# Design review: a minibinder against ISPpu13 transposase Orf2

Target, ISPpu13 transposase Orf2 from Enterocloster clostridioformis: MRGIATPSLVAGIMNAKYVNGMPLARQEREFAGYDLKLSTKTMANWIINCADRYLKRLYDRMKEEFLKSRYIHCDETRLQVIGESEKQGSTQNRMWVYLTDRYSEAPQMVLFDYERTRAGYDPANFLGDQFQGYLTCDSYQAYHGLKDSIIVSGCFTHARRRFDAALTALKKDFTKEQLKETVAYQAMAGIGASAVVYSITETALLNGVKPYLYLTYVLDQLRRMDPFPKPEDLDRLLPWSGELPEELRTKE

Starting binder, 63 residues: MKKVVKFLKEQINDIKNKKYRKYLQSQLEKFEKNSDTIDEKTRDHFLMSILVRLLYVQTEEEK

Co-folded model of the target and the binder:
Amino acid sequence: MRGIATPSLVAGIMNAKYVNGMPLARQEREFAGYDLKLSTKTMANWIINCADRYLKRLYDRMKEEFLKSRYIHCDETRLQVIGESEKQGSTQNRMWVYLTDRYSEAPQMVLFDYERTRAGYDPANFLGDQFQGYLTCDSYQAYHGLKDSIIVSGCFTHARRRFDAALTALKKDFTKEQLKETVAYQAMAGIGASAVVYSITETALLNGVKPYLYLTYVLDQLRRMDPFPKPEDLDRLLPWSGELPEELRTKE
Amino acid sequence: MKKVVKFLKEQINDIKNKKYRKYLQSQLEKFEKNSDTIDEKTRDHFLMSILVRLLYVQTEEEK
């Protein structure tokens, strides 16, 4: 008797939210216009559950390939937590964006990471011990805690422009979720899941893959997969994989 | 429910891409054939799945 939403439905909600910038509250009103009841809480829980149970595995596999890159870029944006003083909360709630270099022959990726830290430690934690390359970053907080083997230089800020609409919608949802729930912790879980989903949708776009069809496909594959998949099982699902069905690809 | 199905038939018939139109027509036919024999929650989720796929196709054709 488990009411599990289909991959197509959850993918549709994710695509509307993260690719088209349609907040869950608007999607709820759209469904209600058809006499279909689907609350923002249910949709948010589906997104969080699918991100944690399924998409995180793909995200982590993408990150392993990302950390092999020699040249990467990063930047960050702050998320305001309602009720916290500007001084206390402004440095703790940041969405970080990591990009492969545009001219690299390696797979093209965008990875979002949400970090609740007291200082700007996210690049150090995200990069870990594996990355041994060149980092270009727009944020001075990115310098904190970096390994000596990581070289920091000036940044390119122009590559992020195409993400602005989705980032705006993400900030709106974060604020509205806090107001509806009166506590920040559920909004934090939602934004963490958003980083995973958004990384997958934006990386799909970079690789000429249609995000809605791709999300539908990978959610279906991942839910059928062994809970502890081998890396090669995940490699077939990567946005740049030659094994993806052709109907997922954008025509040139 | 009947209002939504009528709406979907009209919208799906207007899809320009033949593959997407036939796919959604098939899904709606499957929905209608099974709608009386499945529980309300599963029925609603199936219908929502058709709606979100239709929205995706319409957005792509707008481009």

The site centred on a hydrophobic patch formed by target L9, F31, Y34, L36 and L38. Binder helix 3 lay across it through L47, M48, L51 and V52, with H45 against target W46 at one end and R53 and Y56 against target Y212 at the other. Binder helix 1 met target Y34 through V4 and F7. All structures and outcomes here were computed, and none was measured in an experiment.

Each mutant was made from, and compared with, the best design up to that point, called the reference. Replacements always refer to binder positions.

## 1. T59->R

After T59->R, predicted affinity for the target was much higher. The threonine, late in helix 3, had only grazed target N20, whereas arginine lay against that residue and hydrogen-bonded to it. Its length and polar tip probably let it use a partner that threonine could scarcely reach. This mutant became the reference.

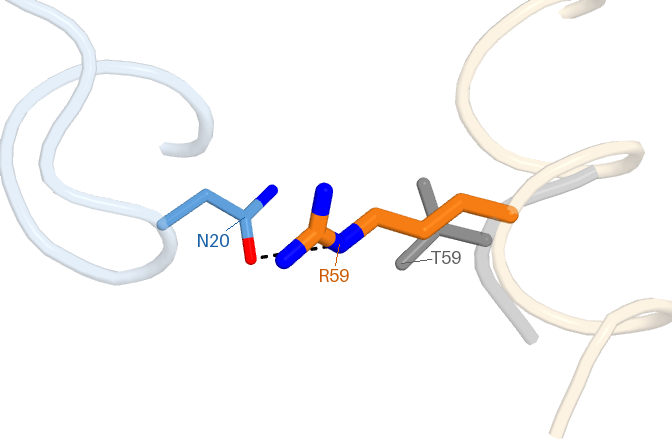
T59->R beside target N20, with the old side chain gray, the new one orange and the target blue. Here and below, any dashes link polar atoms that lie close in one sampled model; the text goes by what most predictions agree on, which may be fewer bonds.

## 2. M48->Q

With M48->Q, the binder was predicted to hold the target less firmly. Glutamine kept methionine's contacts from helix 3 to target L9, F31, L36 and L38, and added a hydrogen bond to the backbone of target K37. Elsewhere, binder L55 and R59 gained contacts with target E30, while binder D44 left target L36. The cost of burying an amide among hydrophobic residues plausibly outweighed the gains.

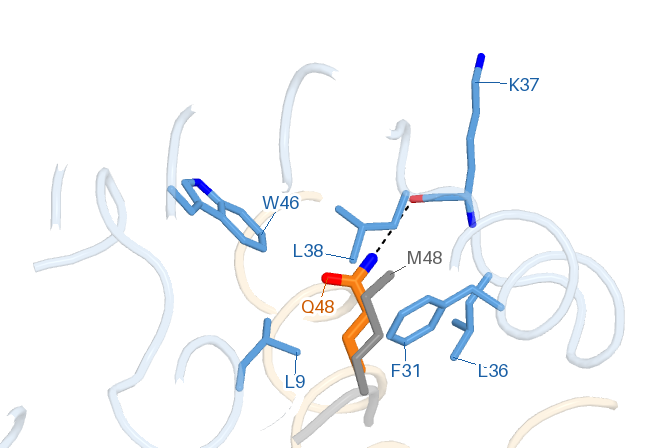
M48->Q among target L9, F31, L36, K37, L38 and W46.

## 3. H45->W

H45->W was judged likely to be highly detrimental to binding relative to the reference. The histidine on helix 3 had rested against target W46. The mutant could not be placed reliably on the target, so its contacts were unknown, although the larger indole may have been too bulky for this spot.

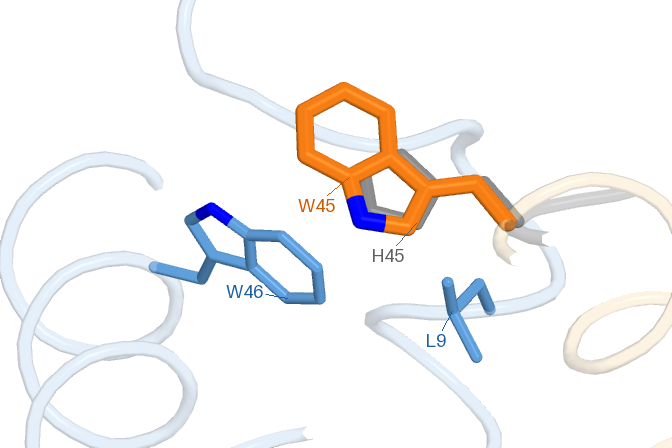
H45->W with target L9 and W46.

## 4. L51->Q

For the L51->Q mutant, computed affinity fell far below that of the reference. Leucine, in the middle of helix 3, had sat against the rings of target F31 and Y34, and glutamine yielded no dependable bound structure. An amide was presumably a poor substitute for a hydrocarbon on this aromatic surface.

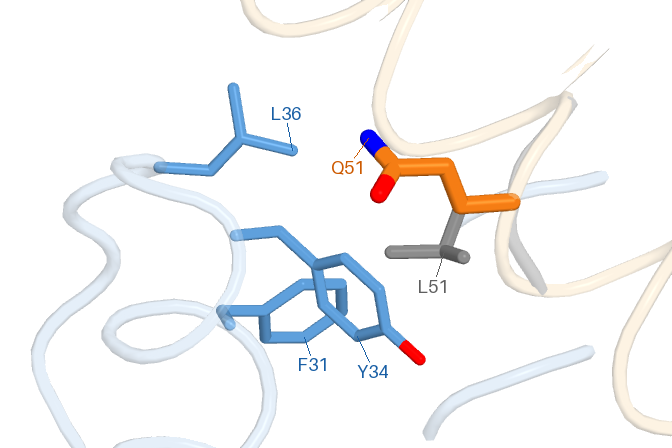
L51->Q, overlaid on the reference pose, with target F31, Y34 and L36.

## 5. V52->N

The prediction classed V52->N as strongly destabilizing for binding. Valine on helix 3 had fitted against target L9, G12 and F31, while the mutant's position on the target was uncertain. Asparagine is similar in size, but its short side chain would probably leave a polar group on the nonpolar patch without a partner.

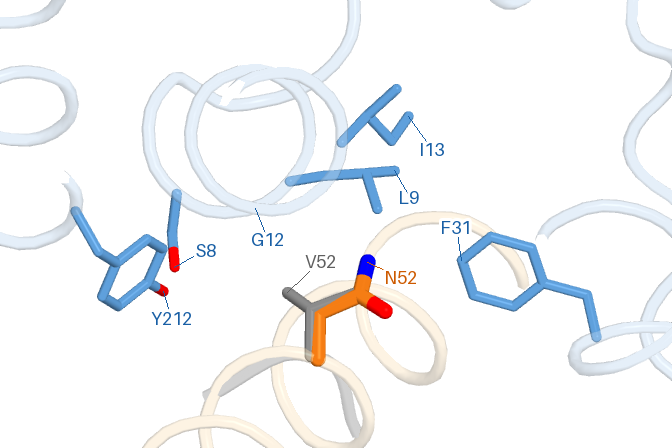
V52->N, overlaid on the reference pose, with target residues including L9, G12 and F31.

## 6. Y56->E

With Y56->E in place, modelled engagement of the target was far worse than for the reference. The tyrosine on helix 3 had covered target Y212 and L213, and no trustworthy arrangement emerged with glutamate. Exchanging a broad ring for a carboxylate likely removed useful packing and set a charge against hydrophobic side chains.

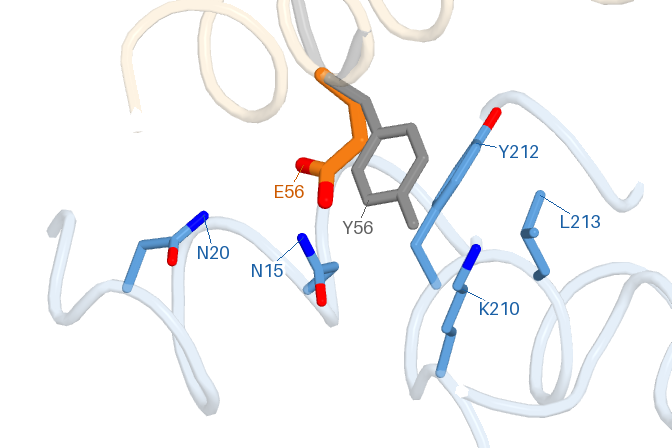
Y56->E, overlaid on the reference pose, near target N15, N20, K210, Y212 and L213.

## 7. R59->W

After R59->W, predicted affinity was much lower. Tryptophan spread over target A16, N20 and M22 but lacked arginine's hydrogen bond to target N20. As arginine had also outperformed threonine, this position seemed to reward a long, flexible polar side chain more than added surface. The reference kept R59.

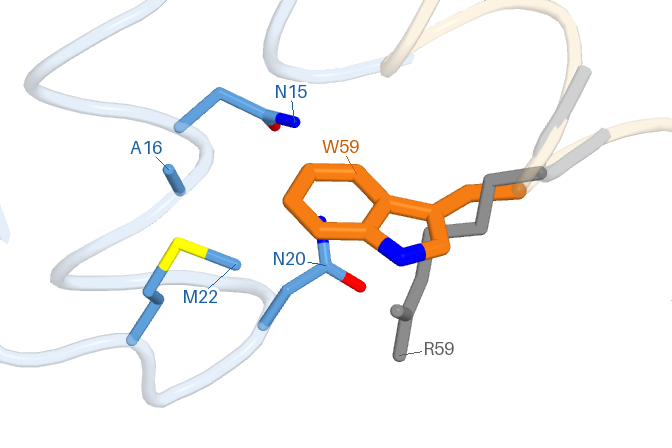
R59->W with target N15, A16, N20 and M22.

## 8. V4->A

With V4->A, the binder was expected to hold the target much more firmly. Valine on helix 1 had leaned on target Y34, whereas alanine met target L36, and neighbouring binder K3 reached target D35. Binder S49 traded its hydrogen bond to target T6 for contact with target L9. The smaller side chain may have let helix 1 settle closer to the target loop. This mutant, carrying A4 and R59, became the reference.

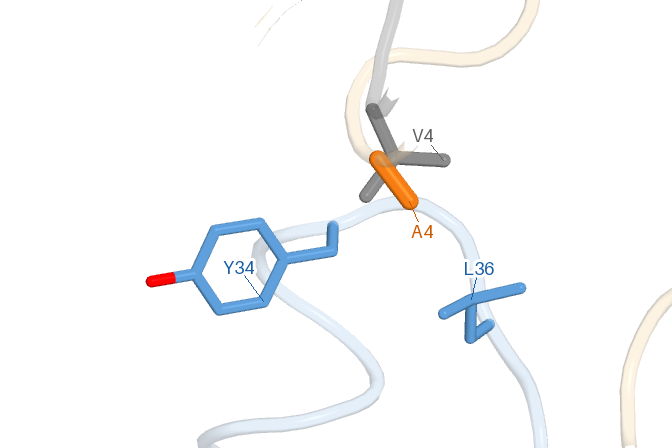
V4->A beside target Y34 and L36.

## 9. Q27->E

Q27->E was judged likely to be about neutral for binding. Neither glutamine nor glutamate at this helix 2 position made a lasting contact with the target, which could explain why the added charge mattered little. Binder L47 lost its contact with target L36 at no evident cost, and the replacement was not carried forward.

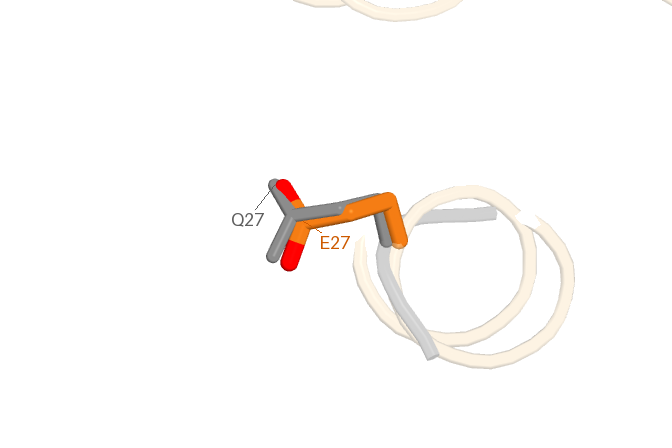
Binder Q27->E, with no target residue near enough to be drawn.

## 10. M48->A

For the M48->A mutant, computed affinity rose relative to the reference. Alanine retained target L9 and F31 but gave up target L36 and L38, and binder S49 left target L9. New hydrogen bonds joined the binder K3 backbone to target D35, the binder A4 backbone to that of target Y34, and binder D44 to the backbone of target K37.

A small nonpolar residue apparently allowed a closer fit along the target loop without burying an amide, as glutamine would. This mutant became the reference, adding A48 to A4 and R59.

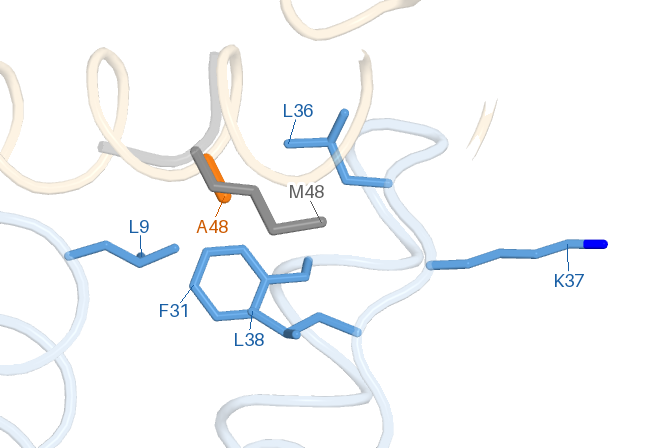
M48->A with target L9, F31, L36, K37 and L38.

## 11. V52->R

The prediction classed V52->R as roughly neutral for binding. Arginine left target L9 but kept G12 and F31, reached target A16, hydrogen-bonded to target Q27 and formed a salt bridge with target E30. Nearby contacts rearranged: binder S49 switched its hydrogen bond from target T6 to S8, and binder K3 lost its bond to target D35.

Unlike asparagine, arginine could plausibly lay a hydrocarbon stem on the patch while carrying its polar end out to partners. With no net gain, the reference kept V52.

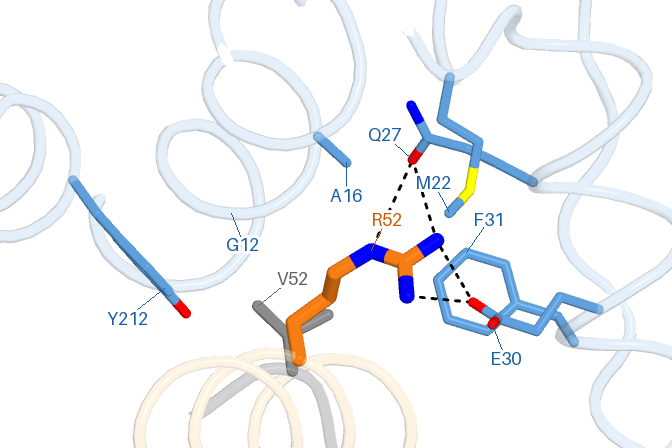
V52->R with target residues including G12, A16, Q27, E30 and F31.

## 12. F7->L

With F7->L in place, modelled engagement was far worse than for the reference. Leucine on helix 1 still touched target Y34, as binder L8 and Q11 now did too. However, binder K2 and K3 lost their hydrogen bonds to target D35, and K3 came away from target Y34. The phenyl ring may have been needed to align the start of the helix with the target loop.

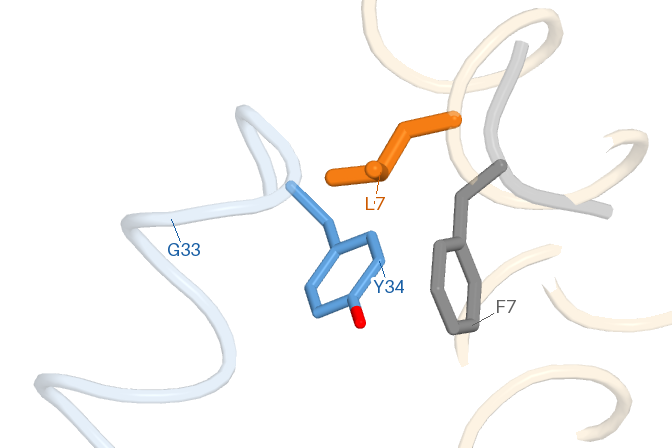
F7->L beside target G33 and Y34.

## 13. F46->W

After F46->W, predicted affinity was about the same. Although binder position 46 lay on helix 3, neither aromatic side chain engaged the target consistently. The backbone hydrogen bond from binder K3 to target D35 disappeared, suggesting that this bond alone was dispensable. The reference was unchanged.

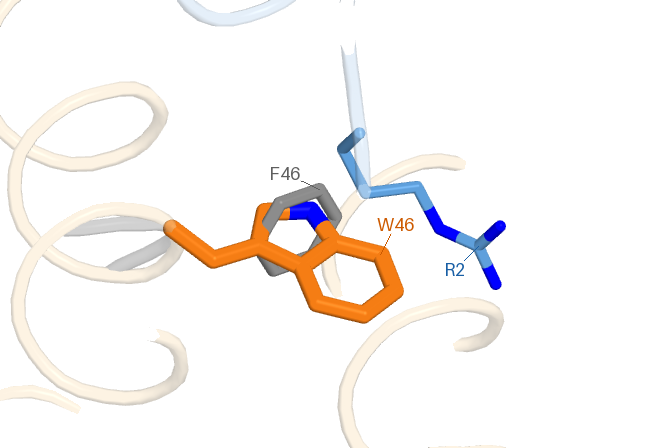
Binder F46->W with target R2.

## 14. F7->S

With F7->S, the binder was predicted to hold the target far less firmly. Serine only brushed target Y34, where phenylalanine had packed. Binder K2 and K3 again lost their hold around target Y34 and D35, and new contacts there from binder M1, A4 and L8 did not compensate. Together with the leucine result, this pointed to a preference for an aromatic ring.

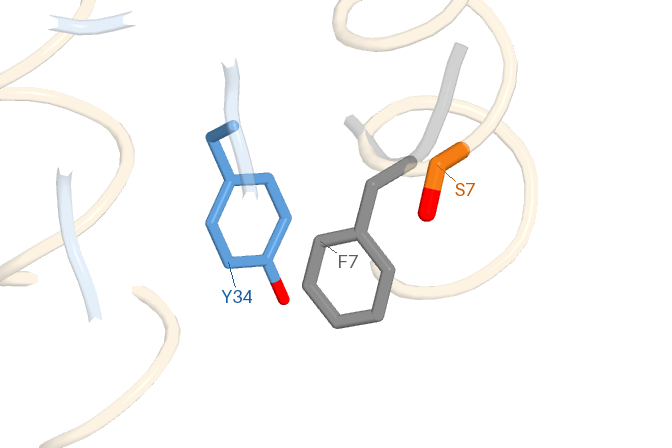
F7->S beside target Y34.

## 15. H45->N

H45->N was judged likely to be about neutral for binding relative to the reference. Asparagine preserved histidine's contact with target W46, and binder A48 picked up target L38. The imidazole therefore seemed unnecessary, consistent with bulk having been the trouble with tryptophan. The reference retained H45.

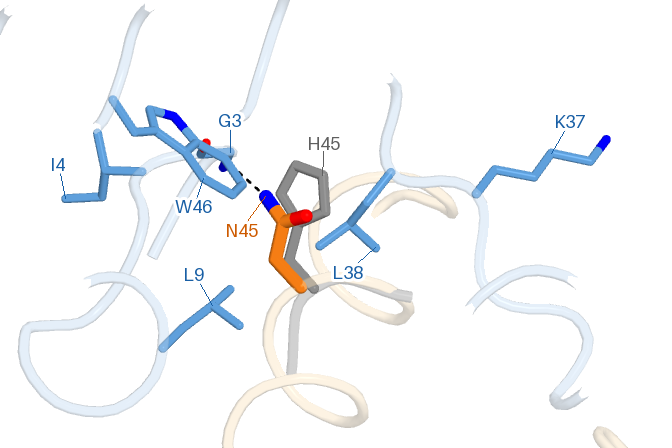
H45->N with target residues including L9, K37, L38 and W46.

## 16. Y20->N

For the Y20->N mutant, computed affinity stayed roughly level. This helix 2 tyrosine had hydrogen-bonded to target K210 in the starting design, but in the reference it merely skimmed target L213, so there was probably little to lose. Asparagine made no persistent contact, and binder K3 lost its bond to target D35. The replacement was not kept.

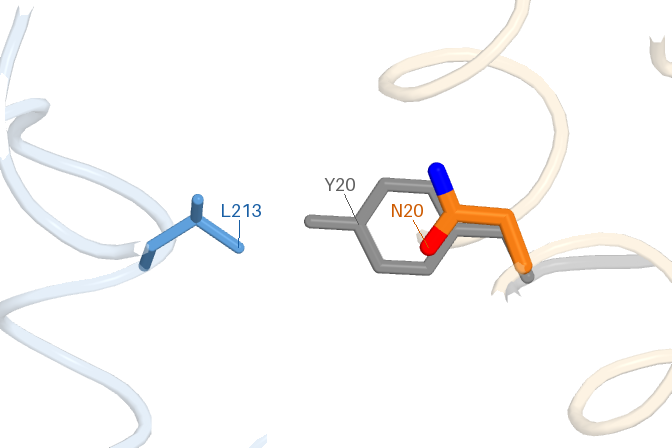
Binder Y20->N near target L213.

## 17. L55->W

The prediction classed L55->W as destabilizing for binding. Leucine on helix 3 had hardly met target Y34, whereas tryptophan lay against target A16, M22, Q27, E30 and F31. Binder A4 and L8 gained packing against target Y34, but binder K2 and K3 lost their hydrogen bonds to target D35. The large ring may have won its own contacts at the expense of helix 1's fit.

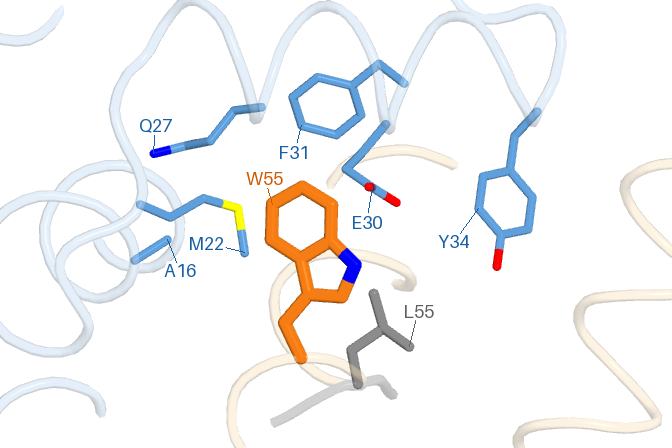
L55->W with target A16, M22, Q27, E30, F31 and Y34.

## 18. A4->E

With A4->E in place, modelled engagement was far worse than for the reference. Alanine had touched target L36 and shared a backbone hydrogen bond with target Y34. Glutamate instead lay against the likewise negative target D35, and the hydrogen bonds from binder K2 and K3 to that residue vanished. Repulsion and extra bulk probably both contributed, since uncharged valine had also fared much worse than alanine.

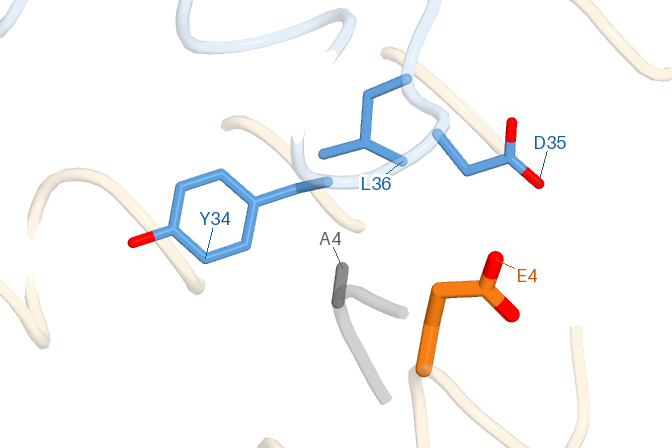
A4->E with target Y34, D35 and L36.

## The final design and the target's preferences

The best design was mutant 10, carrying V4->A + M48->A + T59->R. Its predicted binding was far better than that of the starting binder, and its interface was modelled with confidence.

Final sequence: MKKAVKFLKEQINDIKNKKYRKYLQSQLEKFEKNSDTIDEKTRDHFLASILVRLLYVQREEEK

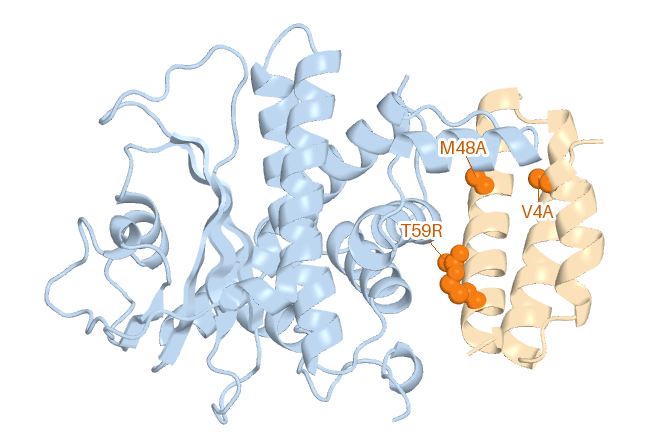
The final complex, with the target pale blue, the binder pale orange and the side chains changed by V4->A + M48->A + T59->R as orange spheres.

On binder helix 3, the predictions favored a compact nonpolar face: alanine at 48 against target L9 and F31, leucine at 51 against target F31 and Y34, and valine at 52 over target G12, where long arginine was also tolerated. Tyrosine at 56 suited target Y212 and L213. Arginine was the best residue tried at 59, although its bond to target N20 was not a steady feature of the final interface, leaving its role there unexplained.

On helix 1, they favored a very small residue at 4 and phenylalanine at 7, apparently so that the start of the binder could hydrogen-bond to target Y34 and D35. Binder positions 20, 27 and 46 each tolerated the one replacement tried, and 45 accepted asparagine.

The predictions argued against glutamine at 48 or 51, asparagine at 52, glutamate at 4 or 56, loss of the ring at 7, and tryptophan at 45, 55 or 59. Overall, they favored a close fit of both helices around target Y34 and its adjoining loop over larger side chains that simply touched more of the target.